Designing a helical minibinder against an ESAT-6-like protein

A site spread along the sides of helices poses a problem of both shape and solvation. On this ESAT-6-like protein from Actinomycetes, leucines and aromatic rings lay among polar side chains, so a partner had to cover an extended nonpolar surface while leaving polar groups with either water or another hydrogen-bonding partner. All structures and outcomes here were computed, and each verdict reflects a predicted interface rather than a measured affinity.

Target sequence: MSSPIKVTFSQLAATQDQVRSTVSNINTQLADLKSYLNPLVQTWSGAAAENYNAAQAQWDRAAEDLNAVLSAIGNALGSANEGYQATEKSNASRW

Starting binder sequence: SSELEREFLRMLGEAIEAVGDDELALKFLAKMKEVAENVKGNPDLMRSFTLIAKIVKDAYEEQ

This is the structural model for those sequences.
Amino acid sequence: MSSPIKVTFSQLAATQDQVRSTVSNINTQLADLKSYLNPLVQTWSGAAAENYNAAQAQWDRAAEDLNAVLSAIGNALGSANEGYQATEKSNASRW
Amino acid sequence: SSELEREFLRMLGEAIEAVGDDELALKFLAKMKEVAENVKGNPDLMRSFTLIAKIVKDAYEEQ
């Protein structure tokens, strides 16, 4: 029988990997989408190009906010995992 | 049932009509639809995609 701490540690690591994979996949899809858009923008002038620059800033903010939320979740999971490992090392050194 | 997804699809349809037979624009709009299905749980990205579709539409209607 494993302790809840060991199960939680394994689950945290797996969840952290899924979060990283999700972030990477979304970023790749967004970059691919922008690569399709860039040739179109090159043909635009005036207001359309300026409107796209503002929309690009909104797009980048939305992606950055998503990445920040997912990174914060991953960091919290990693900090809990590292804290558990440091506690185990401290307990082992008492012996 | 996402009202944001329905608004995106409506604007996407208007953009597709506006770009006519521009193959690069049609490829972009098709790709955007594909990506939107993978991120439709994110309201801010869906609003951004709807805005981009509107900008594409407006760019072709002002030409």

The 63-residue binder met the site mainly through its second and third helices. Helix 2 lay along the target from Q29 to L40, while helix 3 ran from target A62 past W59 and Y52 to the loop residue W44. Each step applied one or more swaps to the incumbent, the best design up to that point. Swaps always refer to binder residues.

1. K27R with S48G gave a poorer predicted binder, and the starting design stayed. Binder K27 in helix 2 had rested on target Y36, and S48 in helix 3 on target W59. The variant could not be placed reliably. Glycine may have cost both a contact and some helix stability, but its effect could not be separated from that of the arginine.

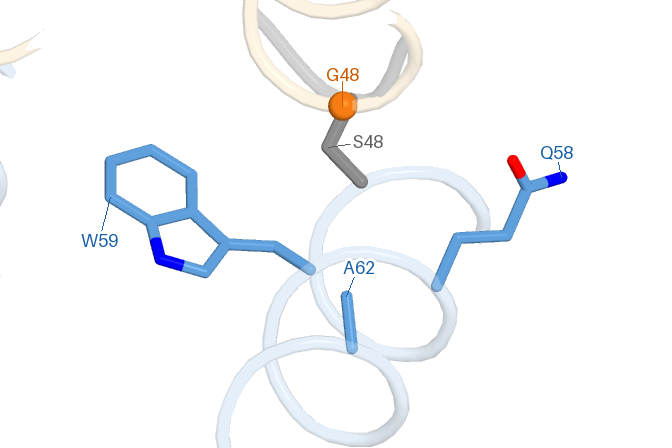
S48G near target Q58, W59 and A62, with the variant laid onto the earlier design's pose, the old side chain in gray, the new in orange and target residues in blue. The close-ups each come from a single predicted structure, whose polar contacts are dashed; the description keeps to bonds found in a majority of the models.

2. S48L with I55Q was predicted to be deleterious and was dropped. In helix 3, S48 had touched target W59, and I55 had fitted against target W44, N51 and Y52. No dependable arrangement emerged for the variant. Leucine might have crowded the tryptophan, or the polar glutamine might have been a poor substitute for hydrocarbon beside the aromatic rings.

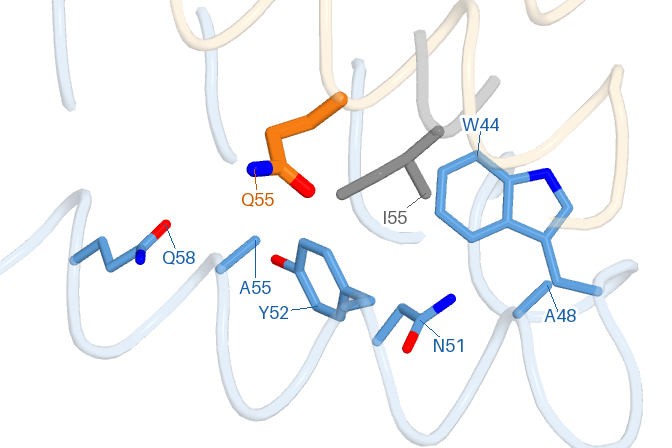
I55Q among target W44, N51 and Y52.

3. V35F weakened predicted binding and was not kept. The helix 2 valine had met target Q29 and L33. A phenyl ring plausibly needed more room than the opposed helices allowed, although the variant's position was too uncertain to show a clash.

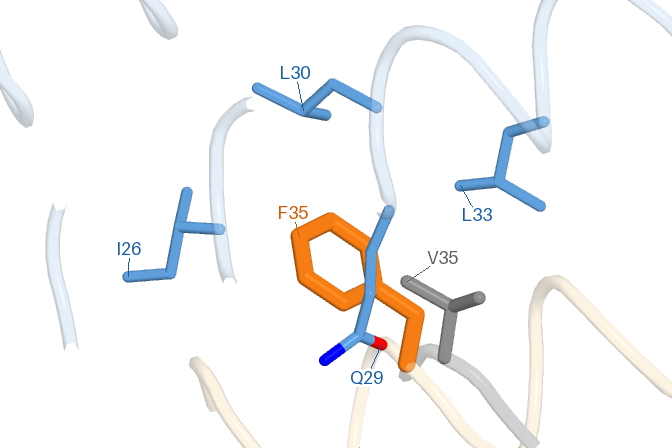
V35F beside target I26, Q29, L30 and L33.

4. D22L was expected to reduce affinity, leaving the incumbent unchanged. This loop aspartate had only grazed target L40, and the variant had no well-defined placement. So marginal a contact did not explain the loss.

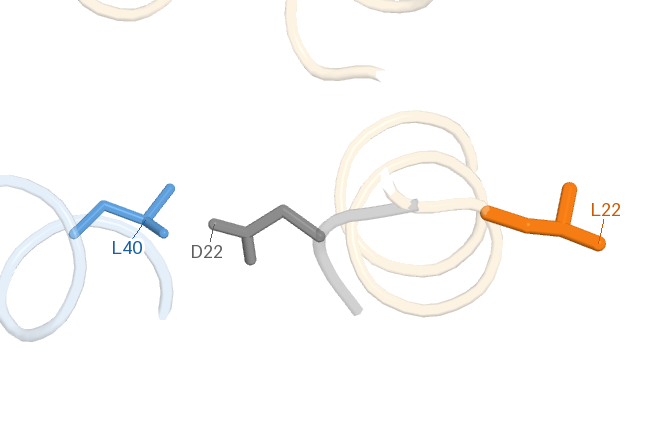
D22L near target L40, with the variant superimposed on the earlier design's pose.

5. L45K was predicted to be very harmful and was rejected. The helix 3 leucine had lain against target A62, whose methyl side chain offers nothing to a charge. The lysine's contacts could not be established, but bringing an ammonium group onto this nonpolar patch probably carried a heavy cost in lost hydration.

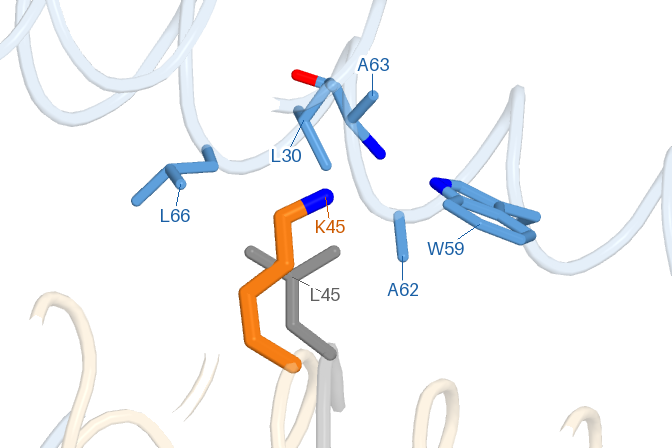
L45K with target L30, W59, A62, A63 and L66.

6. K27V with L45A made a far poorer predicted binder, so neither swap was retained. Both shortened a contacting side chain, K27 having reached target Y36 and L45 target A62. The new complex was not modelled with confidence. Lost packing at either end of the interface was a reasonable inference, though neither swap was tested alone.

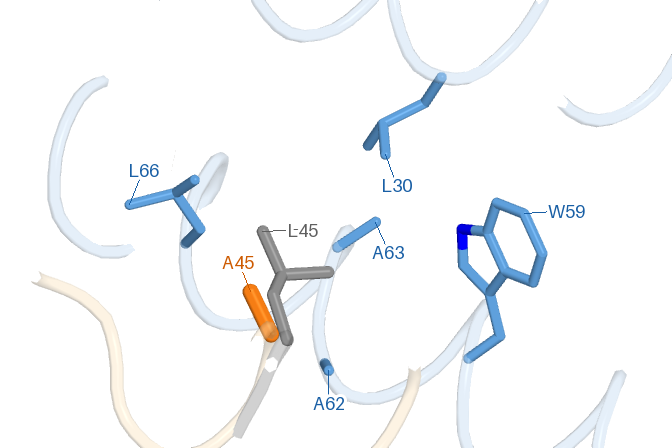
L45A near target W59, A62, A63 and L66, with the variant overlaid on the earlier design's pose.

7. With L24M and F49Y, predicted binding was weaker, and the incumbent stood. L24 in helix 2 had touched target P39 and L40, while F49 in helix 3 had sat among target L30, L33 and W59. The variant's orientation remained unresolved. A tyrosine hydroxyl may have lacked a partner in that hydrophobic cluster, but the methionine could also have contributed.

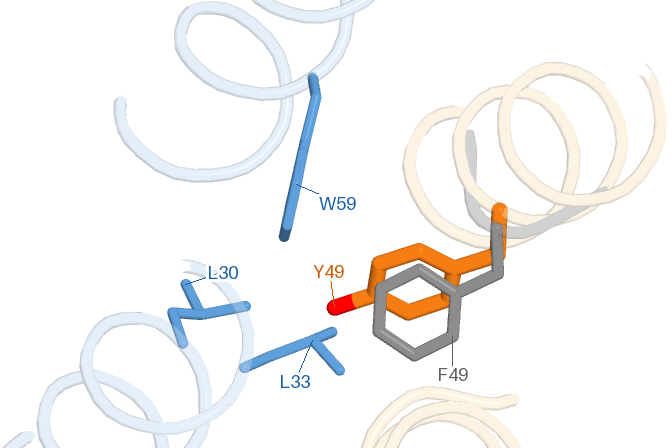
F49Y among target L30, L33 and W59.

8. M32F with L45G was predicted to be strongly deleterious and was discarded. M32 in helix 2 had contacted target L33, and L45 had covered target A62. No trustworthy model showed what replaced those contacts. Glycine removed the leucine side chain and may have loosened helix 3, while a rigid ring may have fitted less readily than flexible methionine.

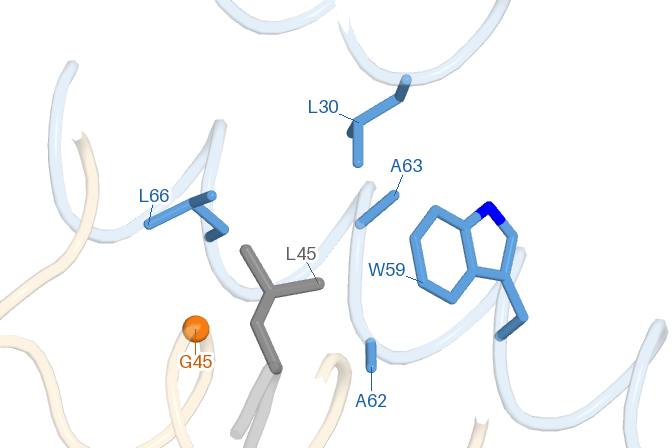
L45G facing target W59, A62, A63 and L66.

9. F28Y was expected to reduce affinity greatly and was not adopted. The helix 2 phenylalanine had nestled among target L33, Y36, L37 and L40, whereas the variant could not be positioned with any certainty. Since the swap added only a hydroxyl, the result suggested that this leucine-rich hollow lacked either the room or a hydrogen-bonding partner for it.

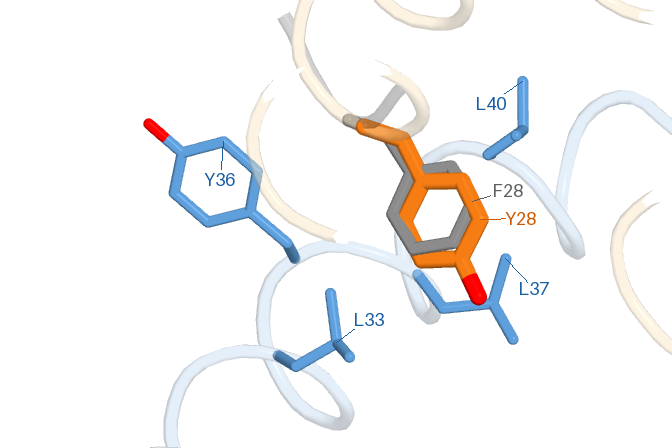
F28Y among target L33, Y36, L37 and L40.

10. L24K produced a far better predicted binder, which became the incumbent. Near the start of helix 2, the leucine had packed against target P39 and L40, but the lysine merely brushed L40. Binder N38 also lost its packing against target Q29. These reduced contacts did not account for the gain. Lysine may simply have suited a partly exposed rim position, where its charge could stay hydrated.

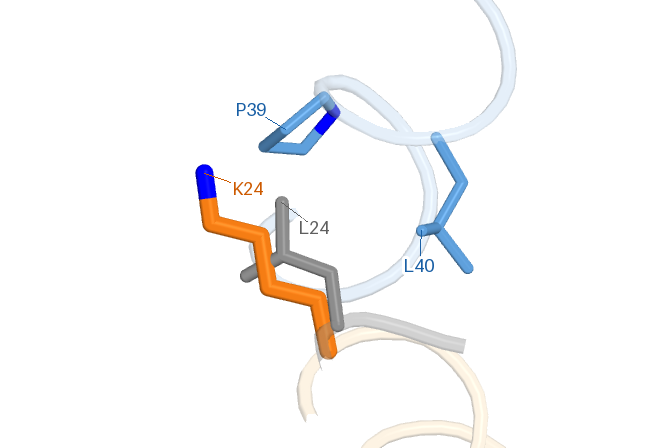
L24K beside target P39 and L40.

11. A25Y with E34K was predicted to be beneficial, and both helix 2 swaps were carried forward. Y25 kept the alanine's contact with target L40 and added a hydrogen bond to target W44, while position 34 had no persistent target contact before or after. Binder K24 now packed against target L40, and its backbone hydrogen-bonded to target Y36. Meanwhile, binder F28 lost target L40 and binder K31 lost target L33. Tyrosine's reach and polar tip offered a plausible explanation, but the charge reversal at position 34 might also have mattered.

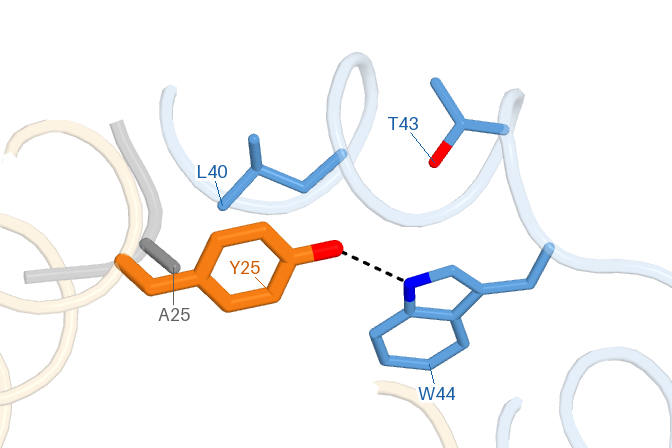
A25Y with target L40, T43 and W44.

12. N42S strengthened predicted binding and joined the incumbent. In the loop between helices 2 and 3, asparagine had only skimmed target A62 and L66. Serine settled against L66, and binder L45 gained contact with target A63. The smaller side chain seemed to let this end of the binder sit more snugly.

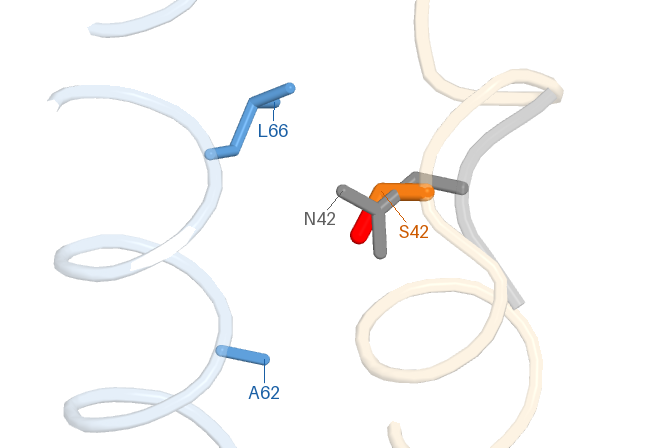
N42S beside target A62 and L66.

13. L45I was predicted to be harmful, so leucine remained. By now L45 contacted target A62, A63 and L66, and isoleucine kept A62 and L66 but lost A63. Because the isomers are similarly hydrophobic, shape was the likely cause, with branching nearer the backbone giving less complete coverage of the patch.

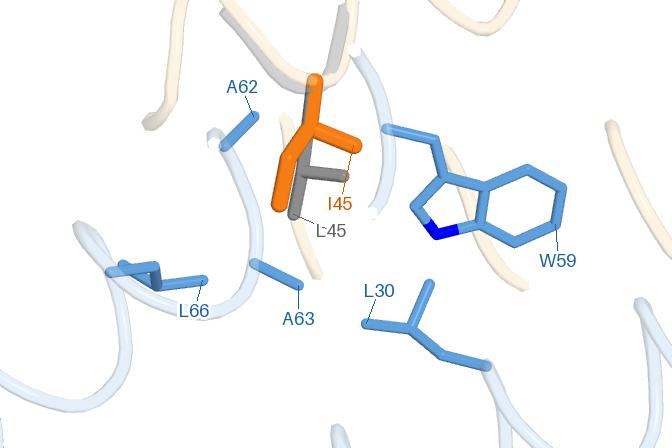
L45I with target L30, W59, A62, A63 and L66.

14. Predicted binding was far weaker after F28K, which was set aside. The phenylalanine had engaged target L33, Y36 and L37. Lysine instead lay against target Y36 and L40 and hydrogen-bonded to the Y36 backbone. Binder K27 also lost target Y36, and binder L45 lost target A63. The new polar bond apparently could not repay the loss of a nonpolar ring against L33 and L37 of the target.

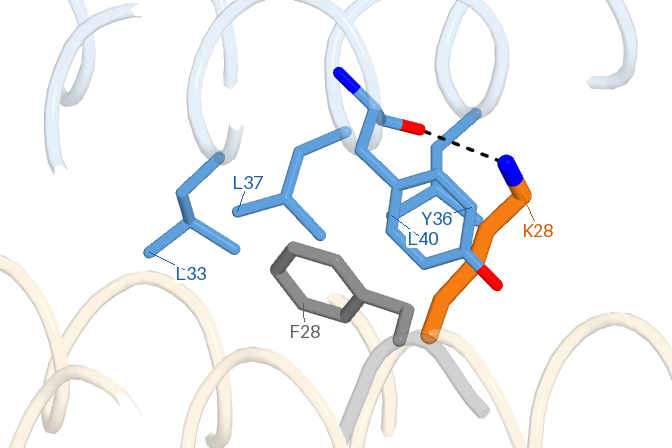
F28K among target L33, Y36, L37 and L40.

15. F28Q with V35F yielded a much poorer predicted binder and was not retained. F28 had contacted target L33, Y36 and L37, and V35 target Q29 and L33. The variant's contacts could not be assigned reliably. Either swap could have contributed, since V35F alone had been unfavorable in the starting design, and glutamine, like tyrosine and lysine, brought polarity to position 28.

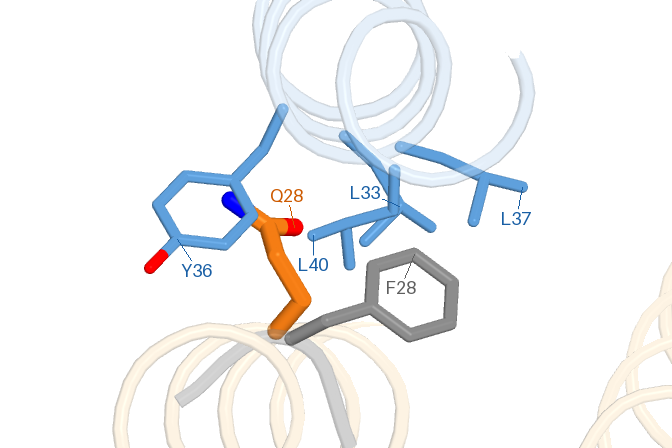
F28Q near target L33, Y36, L37 and L40, with the variant placed on the earlier design's pose.

16. V56W was predicted to be highly deleterious, and the valine was kept. This helix 3 residue had packed against target W44, and no convincing placement was found after the swap. Although aromatic rings can stack favorably, an indole was probably too bulky for the space that valine had occupied.

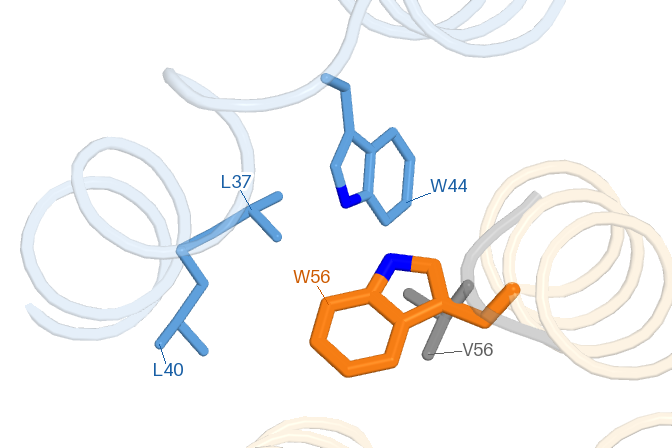
V56W beside target L37, L40 and W44.

17. K31A with A59E was expected to reduce affinity sharply, and the incumbent was unchanged. In helix 2, A31 preserved the contact with target Y36. In helix 3, E59 still touched target W44 and added hydrogen bonds to the backbone and side chain of target S45. Elsewhere, binder F28 regained target L40, and binder S48 hydrogen-bonded to the backbone of target A55. However, binder D44 lost target A62, and binder L45 exchanged target A63 and L66 for W59. The binder may have shifted away from that nonpolar patch at a cost the new bonds could not offset, though neither swap could be singled out.

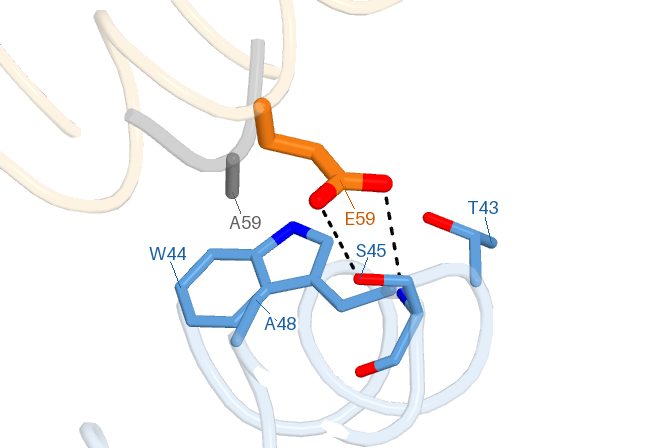
A59E with target T43, W44, S45 and A48.

The best design overall came from step 12. It carried L24K, A25Y, E34K and N42S, had a confidently modelled interface, and was a far better predicted binder than the start.

Final binder sequence: SSELEREFLRMLGEAIEAVGDDEKYLKFLAKMKKVAENVKGSPDLMRSFTLIAKIVKDAYEEQ

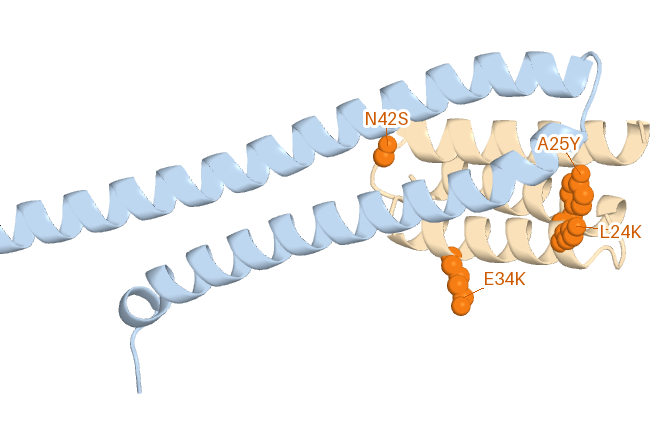
The whole final complex, with the target in pale blue, the binder in pale orange and the side chains that differ from the start as orange spheres.

The predictions favored a closely fitted nonpolar core. The clearest preferences were for phenylalanine at binder position 28, against target L33, Y36 and L37, and leucine at 45, against target A62, A63 and L66. Compact valines were preferred to large aromatics at 35, facing target Q29 and L33, and at 56, facing target W44. Binder F49, I52 and I55 extended the hydrophobic surface over target W59, Y52 and W44, although F49 and I55 were changed only in pairs with other swaps, and I52 was never varied.

At the rim, the predictions favored lysine at binder position 24, a small serine at 42 beside target L66, and a tyrosine at 25 that hydrogen-bonded to target W44, the last tested only together with lysine at 34. They argued against polar groups at 28, against charging, shortening or reshaping the leucine at 45, against added bulk at 35 and 56, and against leucine in place of the loop aspartate at 22. New hydrogen bonds were no assurance of stronger predicted binding when they came at the expense of core packing.